# Editing a minibinder against Yfhj

The binder covered a surface of Yfhj, a protein from Bacillales, where helices displayed aromatic side chains among charged and polar ones. Flanking loops offered further side chains and exposed backbone for hydrogen bonding. Nothing here rests on measurement: all structures and outcomes were predicted.

Target sequence: MNRNEQYERLAVILKEKNDVLNDSEAVTWVEVLWEDFETSLAKAGEPYPGEAKAFQYVIQQIDAYGAQLHLFQTKNEKFKHLMSKRNLH

Starting binder, 89 residues: MTVSQELAKLYLDYIEAKENGDDEKADYYKEKLEKFIEENFGDEYGLSGIVDGKQVNLDLDAIIHLIKSASKEEKKRIKERLERVIKEN

Modelled complex:
Amino acid sequence: MNRNEQYERLAVILKEKNDVLNDSEAVTWVEVLWEDFETSLAKAGEPYPGEAKAFQYVIQQIDAYGAQLHLFQTKNEKFKHLMSKRNLH
Amino acid sequence: MTVSQELAKLYLDYIEAKENGDDEKADYYKEKLEKFIEENFGDEYGLSGIVDGKQVNLDLDAIIHLIKSASKEEKKRIKERLERVIKEN
């Protein structure tokens, strides 16, 4: 199963817990979680432990925070569009 | 000491506290990790939100997940890699 297929599977699971996110947003938030895993480990000097561990991590985060994930803030420049300022109230 | 060396040292201190069952010391190092990551990696590491009125930082959850899911042998290898990061600069 390639990375994009894993993201899509996880996005389906995320949407079951979060009815605010559309399909594209759910896939993007899965990517945010996955890249946060990779970048956090890399900064600590840890090699990538494999996609099975990353998948399990994202499942755990969806189980713990999925319903509120659309309210989270990311400072990752790649995903700044999720944090659109036009949605501030 | 470089930013990468200091981060690795804090993770190593956290791992050792958890292995010793010293939850107070582990919480201390987790708090230091949160502050250090925010101060030094905020534009790359900042994935956070409010859950049940509490601030949560998912960057740190990645390392904690790796540590908690690691076998005894995997933890040994993680610690060896962290020690090498500390020494290589």

At the start, the long loop after binder helix 2 paired with the backbone of target Q73 and K75 and lay against target Y65 and F72. Binder helix 3 covered target F37, L41 and Y57, while helix 4 formed salt bridges with target E46 and K53. Each design below was made from the best binder up to that point, called the parent sequence.

## 1. H65E and I78H

Under H65E and I78H, predicted binding was far worse. Binder H65 had rested on target Y57 and hydrogen-bonded to Q60, while binder I78 had touched target E46. Glutamate may have been a poor substitute for a ring against tyrosine, but the design could not be placed reliably, and neither edit could be blamed alone. Both were dropped.

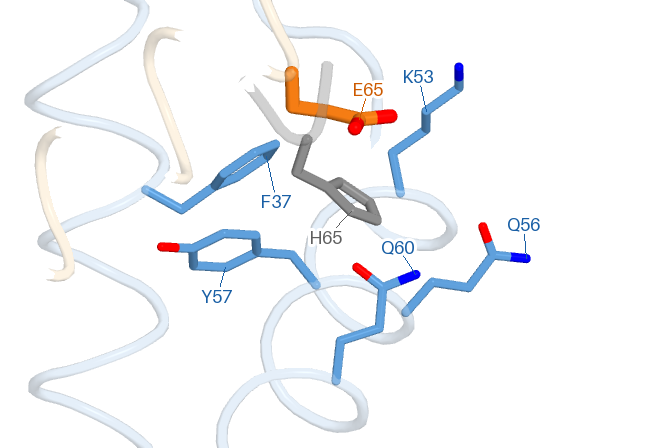
H65E near target Y57 and Q60, with the old side chain in gray, the new one in orange and target residues in blue. The close-ups each come from a single predicted structure, whose polar contacts are dashed; only those that persist from model to model count as bonds in the text.

## 2. L58R

Once L58R was introduced, the binder was predicted to bind far more loosely. In the binder's long loop, L58 had lain against target Y65 and F72, its backbone hydrogen-bonding to target Y57. Placing a charge among aromatic rings can be costly unless polar partners are well positioned, though no dependable complex emerged to support that explanation. The parent sequence stood.

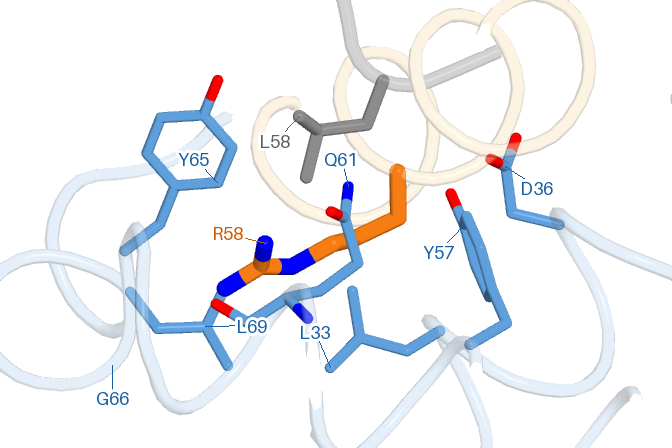
L58R laid onto the parent's pose, near target D36, Y57, Q61 and Y65.

## 3. V85A

With V85A, predicted binding stayed about where it was. Neither valine nor alanine at this site in binder helix 4 made lasting contact with the target, which probably explained the tolerance. A hydrogen bond appeared between binder D61 and target Y65 without evident benefit, and the edit was not kept.

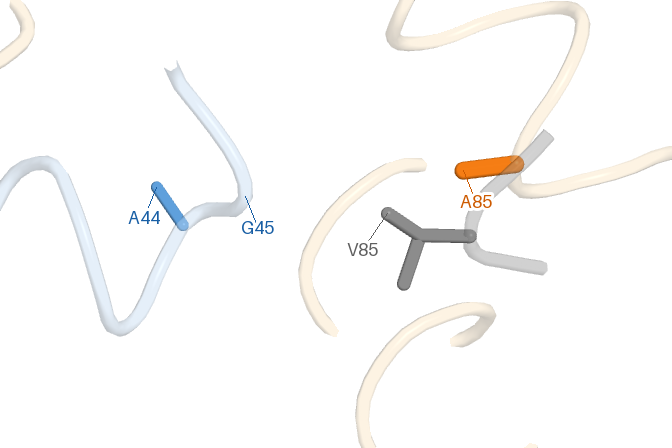
V85A, shown with target A44 and G45.

## 4. E44P

In terms of predicted binding, E44P made the binder inferior to the parent sequence. Binder E44, in the long loop, had formed a salt bridge with target K43. Proline removed the charge and restricted the backbone, and either change could have mattered. The design's position on the target was uncertain, and E44 stayed.

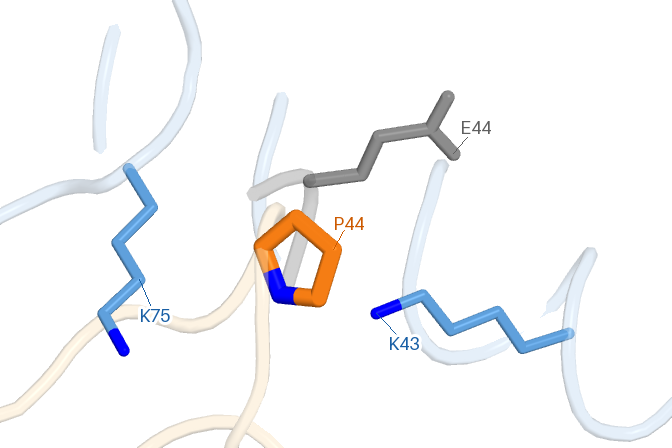
E44P, shown with target K43 and K75.

## 5. I37W and S48V

Under I37W and S48V, modelled binding was better. In binder helix 2, I37 had made no stable target contact, whereas the larger tryptophan reached target S40 and K43. Binder V48 preserved serine's backbone hydrogen bond to target Q73, and valine's preference for extended backbone may have suited that pairing.

Elsewhere, binder L7 and L47 gained contact with target A44 and W29, respectively, while binder I63 drew away from target L41. The edits were not tested separately, and both entered the parent sequence.

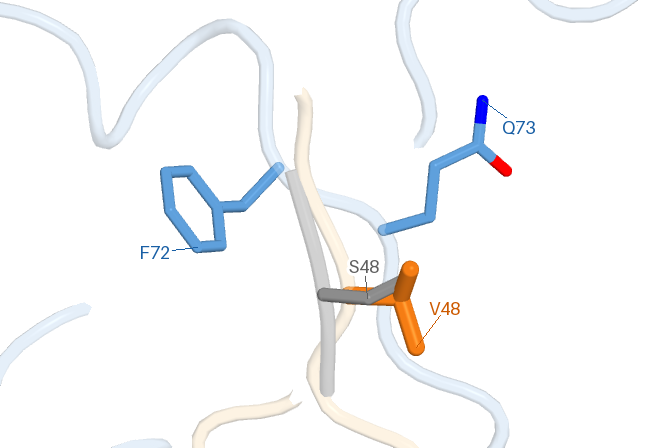
S48V beside target F72 and Q73.

## 6. L58R

Once L58R was added to the parent sequence carrying W37 and V48, the binder was predicted to bind far more tightly. Arginine retained leucine's packing against target Y65 and F72, formed a salt bridge with target D36, and hydrogen-bonded to target Y57 and Q61. Its hydrocarbon stem and charged tip seemed to suit this mixed site. Binder D59 also no longer sat close to the like charge of target D36, although it lost its backbone hydrogen bond to target S40.

The edit was kept. Its opposite outcome in design 2 suggested that W37, V48 or both had helped seat the loop so that arginine could reach its partners.

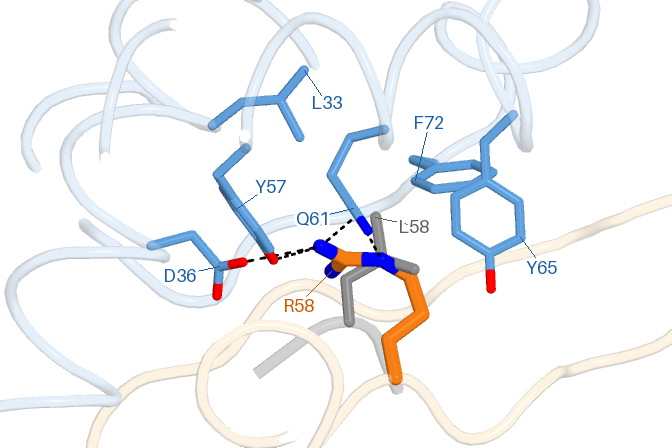
L58R among target D36, Y57, Q61, Y65 and F72.

## 7. E44Q and G46L

With E44Q and G46L, predicted binding went down sharply. Binder E44 had by now only grazed target K43, but binder G46 had paired with the backbone of target K75. Glycine allows conformations and close approaches that leucine does not, so the loop may have been distorted. No trustworthy complex was obtained, the effects could not be separated, and both edits were dropped.

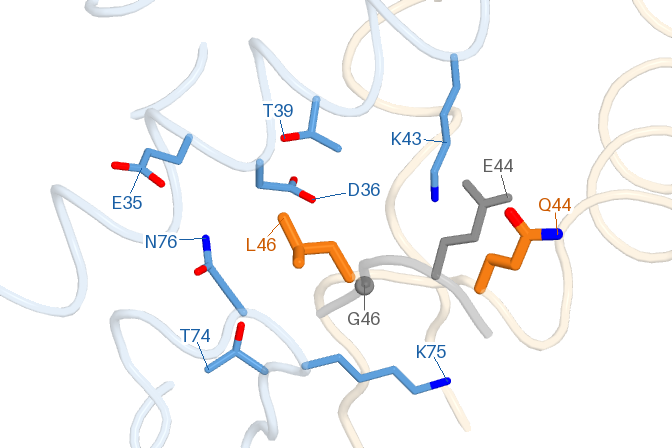
G46L and E44Q near target D36, T39, K43 and K75.

## 8. G46D

In computed binding, G46D left the binder far inferior to the parent sequence. The design had no well-defined placement, and this time replacing glycine was sufficient. Aspartate might have been repelled by target D36, but a need for glycine in the backbone pairing with target K75 would also fit the leucine result. Binder G46 stayed.

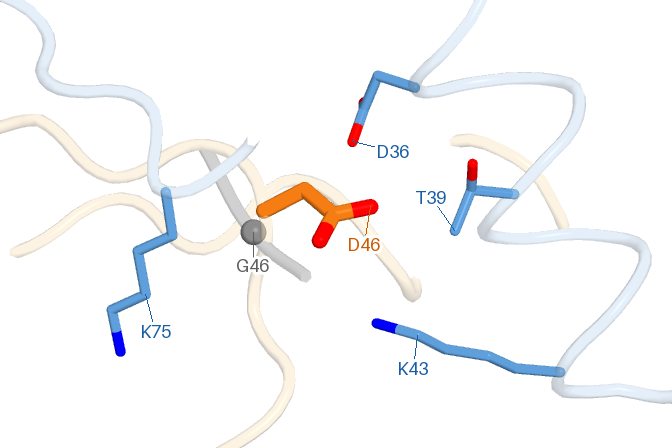
G46D near target D36, T39, K43 and K75.

## 9. L7V and H65F

Under L7V and H65F, predicted binding was better. In binder helix 1, V7 touched target A44 just as leucine had. In helix 3, H65 had contacted target Q56 and Y57 and hydrogen-bonded to the latter's backbone. Phenylalanine gave up that bond but lay across target K53, Q56, Y57 and Q60.

Broader packing by a nonpolar ring was a plausible explanation, although L7V could also have contributed. Binder Y11 lost its hydrogen bond to target E46. Both edits were carried forward.

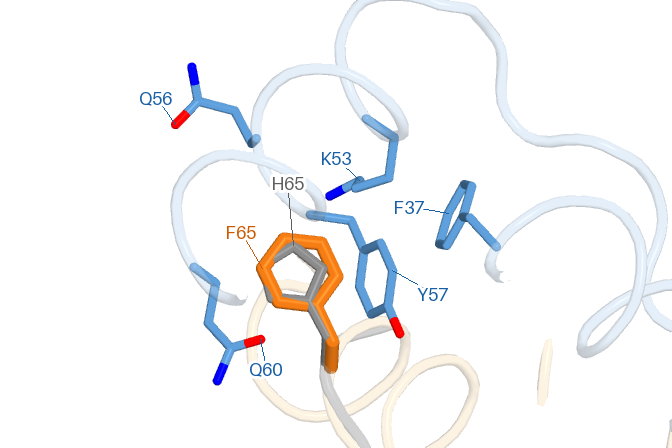
H65F among target F37, K53, Q56, Y57 and Q60.

## 10. Y45N and L66Q

Once Y45N and L66Q were made, the binder was expected to bind much more loosely. Binder loop position 45 touched the target only lightly before and after. In helix 3, L66 had rested against target E46 and P49, whereas glutamine met target L41 and hydrogen-bonded to K53. The binder's loop also lost contacts, from I50 to target Q73 and from D52 to target Q68. The new polar bond apparently did not compensate, and neither edit was kept.

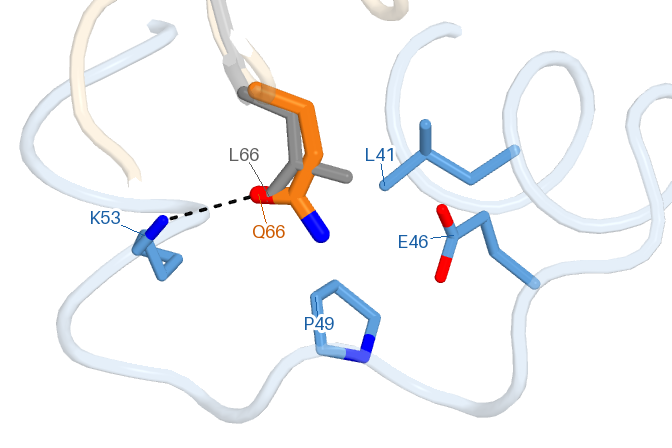
L66Q among target L41, E46, P49 and K53.

## 11. D43I and E74W

With D43I and E74W, computed binding fell steeply. Binder D43, in the loop, had merely brushed target K75, while E74 in binder helix 4 had formed a salt bridge with target K53. Each edit replaced an acid near a lysine with a hydrophobic group, probably weakening electrostatic attraction. The design could not be positioned with confidence and was discarded.

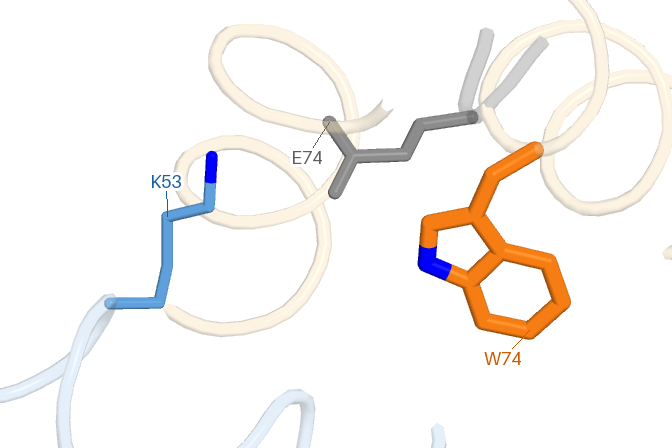
E74W laid onto the parent's pose, beside target K53.

## 12. D61Q

For predicted binding, D61Q made the binder far inferior to the parent sequence. In binder helix 3, D61 had touched target Y57 and hydrogen-bonded to target Q61 and Y65. The longer, neutral glutamine kept these contacts except the bond to Y65. Binder W37 also lost contact with target S40, and binder I50 with target Q73, suggesting that the short carboxylate had helped align the wider interface. D61 stayed.

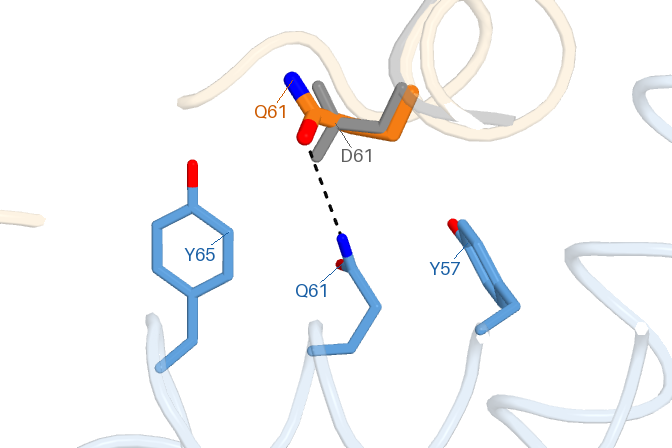
D61Q beside target Y57, Q61 and Y65.

## 13. Y11R and A62L

Under Y11R and A62L, modelled binding was much worse. Y11 in binder helix 1 had only skimmed target E46, while A62 in binder helix 3 had nestled against target F37 and Y57. Leucine may have been too large for that space, but with paired edits and no reliable structure, the cause remained open. Both were dropped.

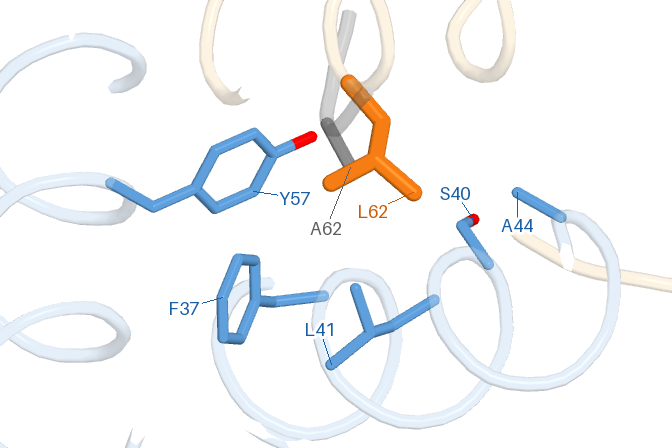
A62L near target F37, S40, L41 and Y57.

## 14. L47F

Once L47F was in place, the binder was predicted to hold the target far more loosely. Binder L47 had fitted against target W29, V32, F72 and T74. Phenylalanine kept those neighbours and added target L33 and D36, but farther along the loop, binder I50, V51 and D52 lost contacts with target Q73, Y65 and Q68, respectively. The larger ring may have displaced the rest of the loop. L47 was retained.

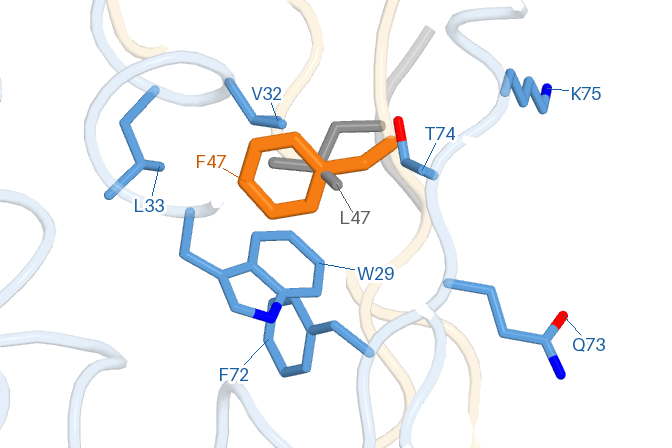
L47F among target W29, V32, L33, F72 and T74.

## 15. I63Y

With I63Y, predicted binding dropped sharply. I63 in binder helix 3 had made only glancing contact with target S40, L41 and A44. Tyrosine pressed against target L41, A44 and E46 and hydrogen-bonded to E46. However, binder V7, W37 and F41 lost contacts with target A44, S40 and K43, respectively, as though the added bulk had wedged helices 1 and 2 away. The edit was discarded.

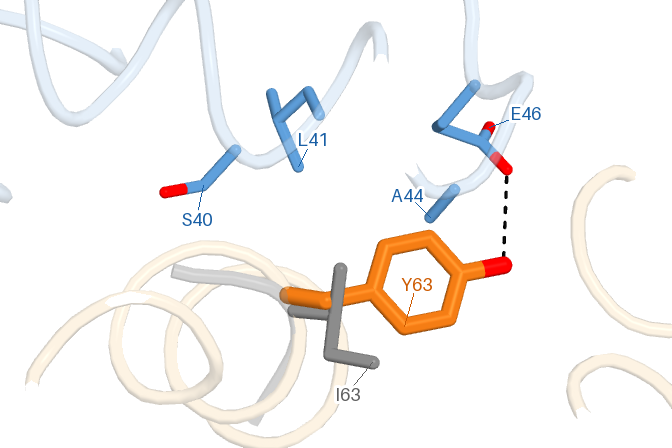
I63Y beside target S40, L41, A44 and E46.

## 16. I50Q and D52N

In terms of predicted binding, I50Q and D52N left the binder roughly on par with the parent sequence. In the binder's loop, I50 had leaned on target Q73, and D52 had hydrogen-bonded to target Q68. The new glutamine only brushed target Q68 and F72, and the asparagine made no persistent contact. Binder V56 settled against target Y65 and F72, perhaps compensating. The parent sequence was unchanged.

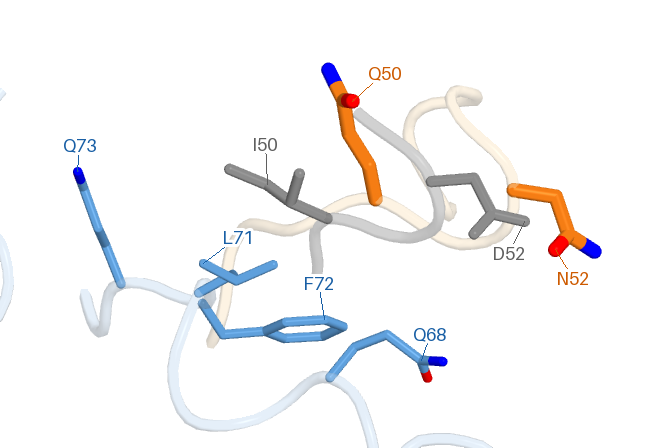
I50Q and D52N near target Q68, L71, F72 and Q73.

## 17. D52E and R58H

Under D52E and R58H, computed binding was worse. Binder E52 lost aspartate's hydrogen bonds to target Q68. Binder H58 still lay against target Y65 and F72, but lacked arginine's salt bridge to target D36 and hydrogen bonds to Y57 and Q61. Histidine, shorter and mostly uncharged, seemed to satisfy only the aromatic part of this site. Neither edit was kept.

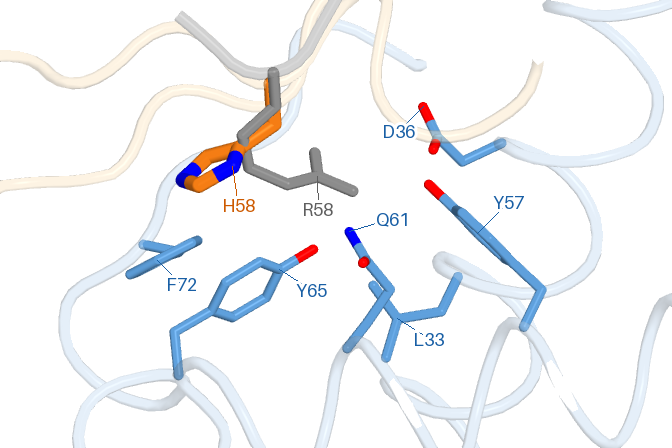
R58H among target D36, Y57, Q61, Y65 and F72.

## 18. D52E

Once D52E was made alone, the binder was predicted to bind about as before. The hydrogen bonds to target Q68 again disappeared, so they seemed dispensable. This pointed to R58H as the likely cause of the decline in design 17. The parent sequence was retained.

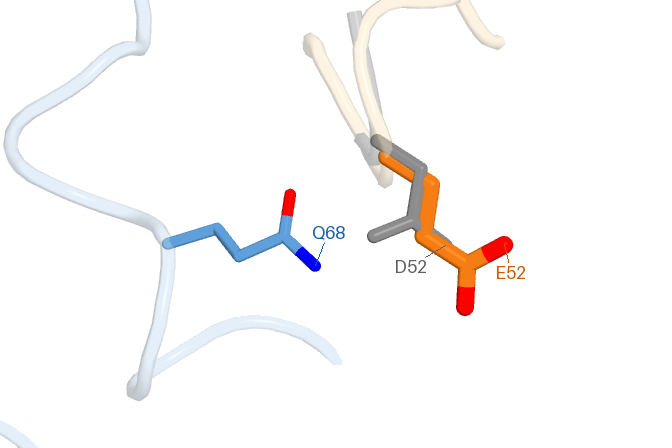
D52E, shown with target Q68.

## The best design and what Yfhj favors

Design 9 was the best overall, carrying L7V, I37W, S48V, L58R and H65F. Its predicted binding was far better than that of the starting binder, and its interface was modelled with confidence.

Final sequence: MTVSQEVAKLYLDYIEAKENGDDEKADYYKEKLEKFWEENFGDEYGLVGIVDGKQVNRDLDAIIFLIKSASKEEKKRIKERLERVIKEN

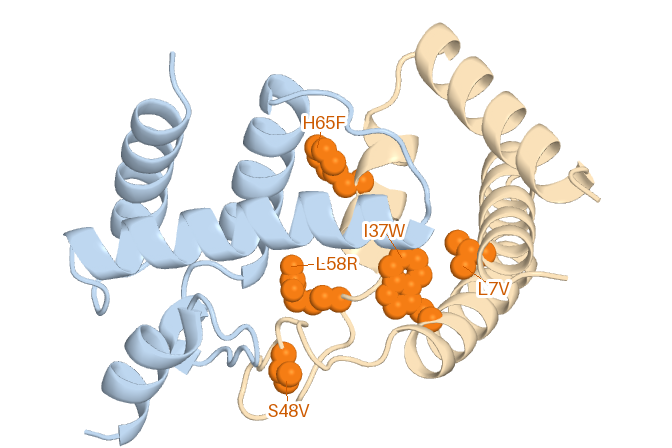
The final complex, with the target in pale blue, the binder in pale orange and side chains that differ from the start as orange spheres.

In the binder's long loop, the predictions favored arginine at 58, linking target D36, Y57 and Q61 while lying against target Y65 and F72, though only after W37 and V48 were present. They also favored glycine at 46, leucine at 47, and backbone pairing with target K75 and Q73.

Along binder helix 3, they favored a short acid at 61 and moderate bulk at 63. Paired edits gave less direct support for a small residue at 62, a nonpolar ring at 65, leucine at 66, an acid at 74 facing target K53, and a large aromatic at 37 over target S40, K43 and A44. Binder R81 formed a salt bridge with target E46 but was never edited. Binder positions 50, 52 and 85 tolerated the substitutions tried.

The predictions argued against proline at binder position 44, replacing G46, removing the charge at 58 or 61, and placing aromatic bulk at 47 or 63, where new local contacts came with losses elsewhere in the interface.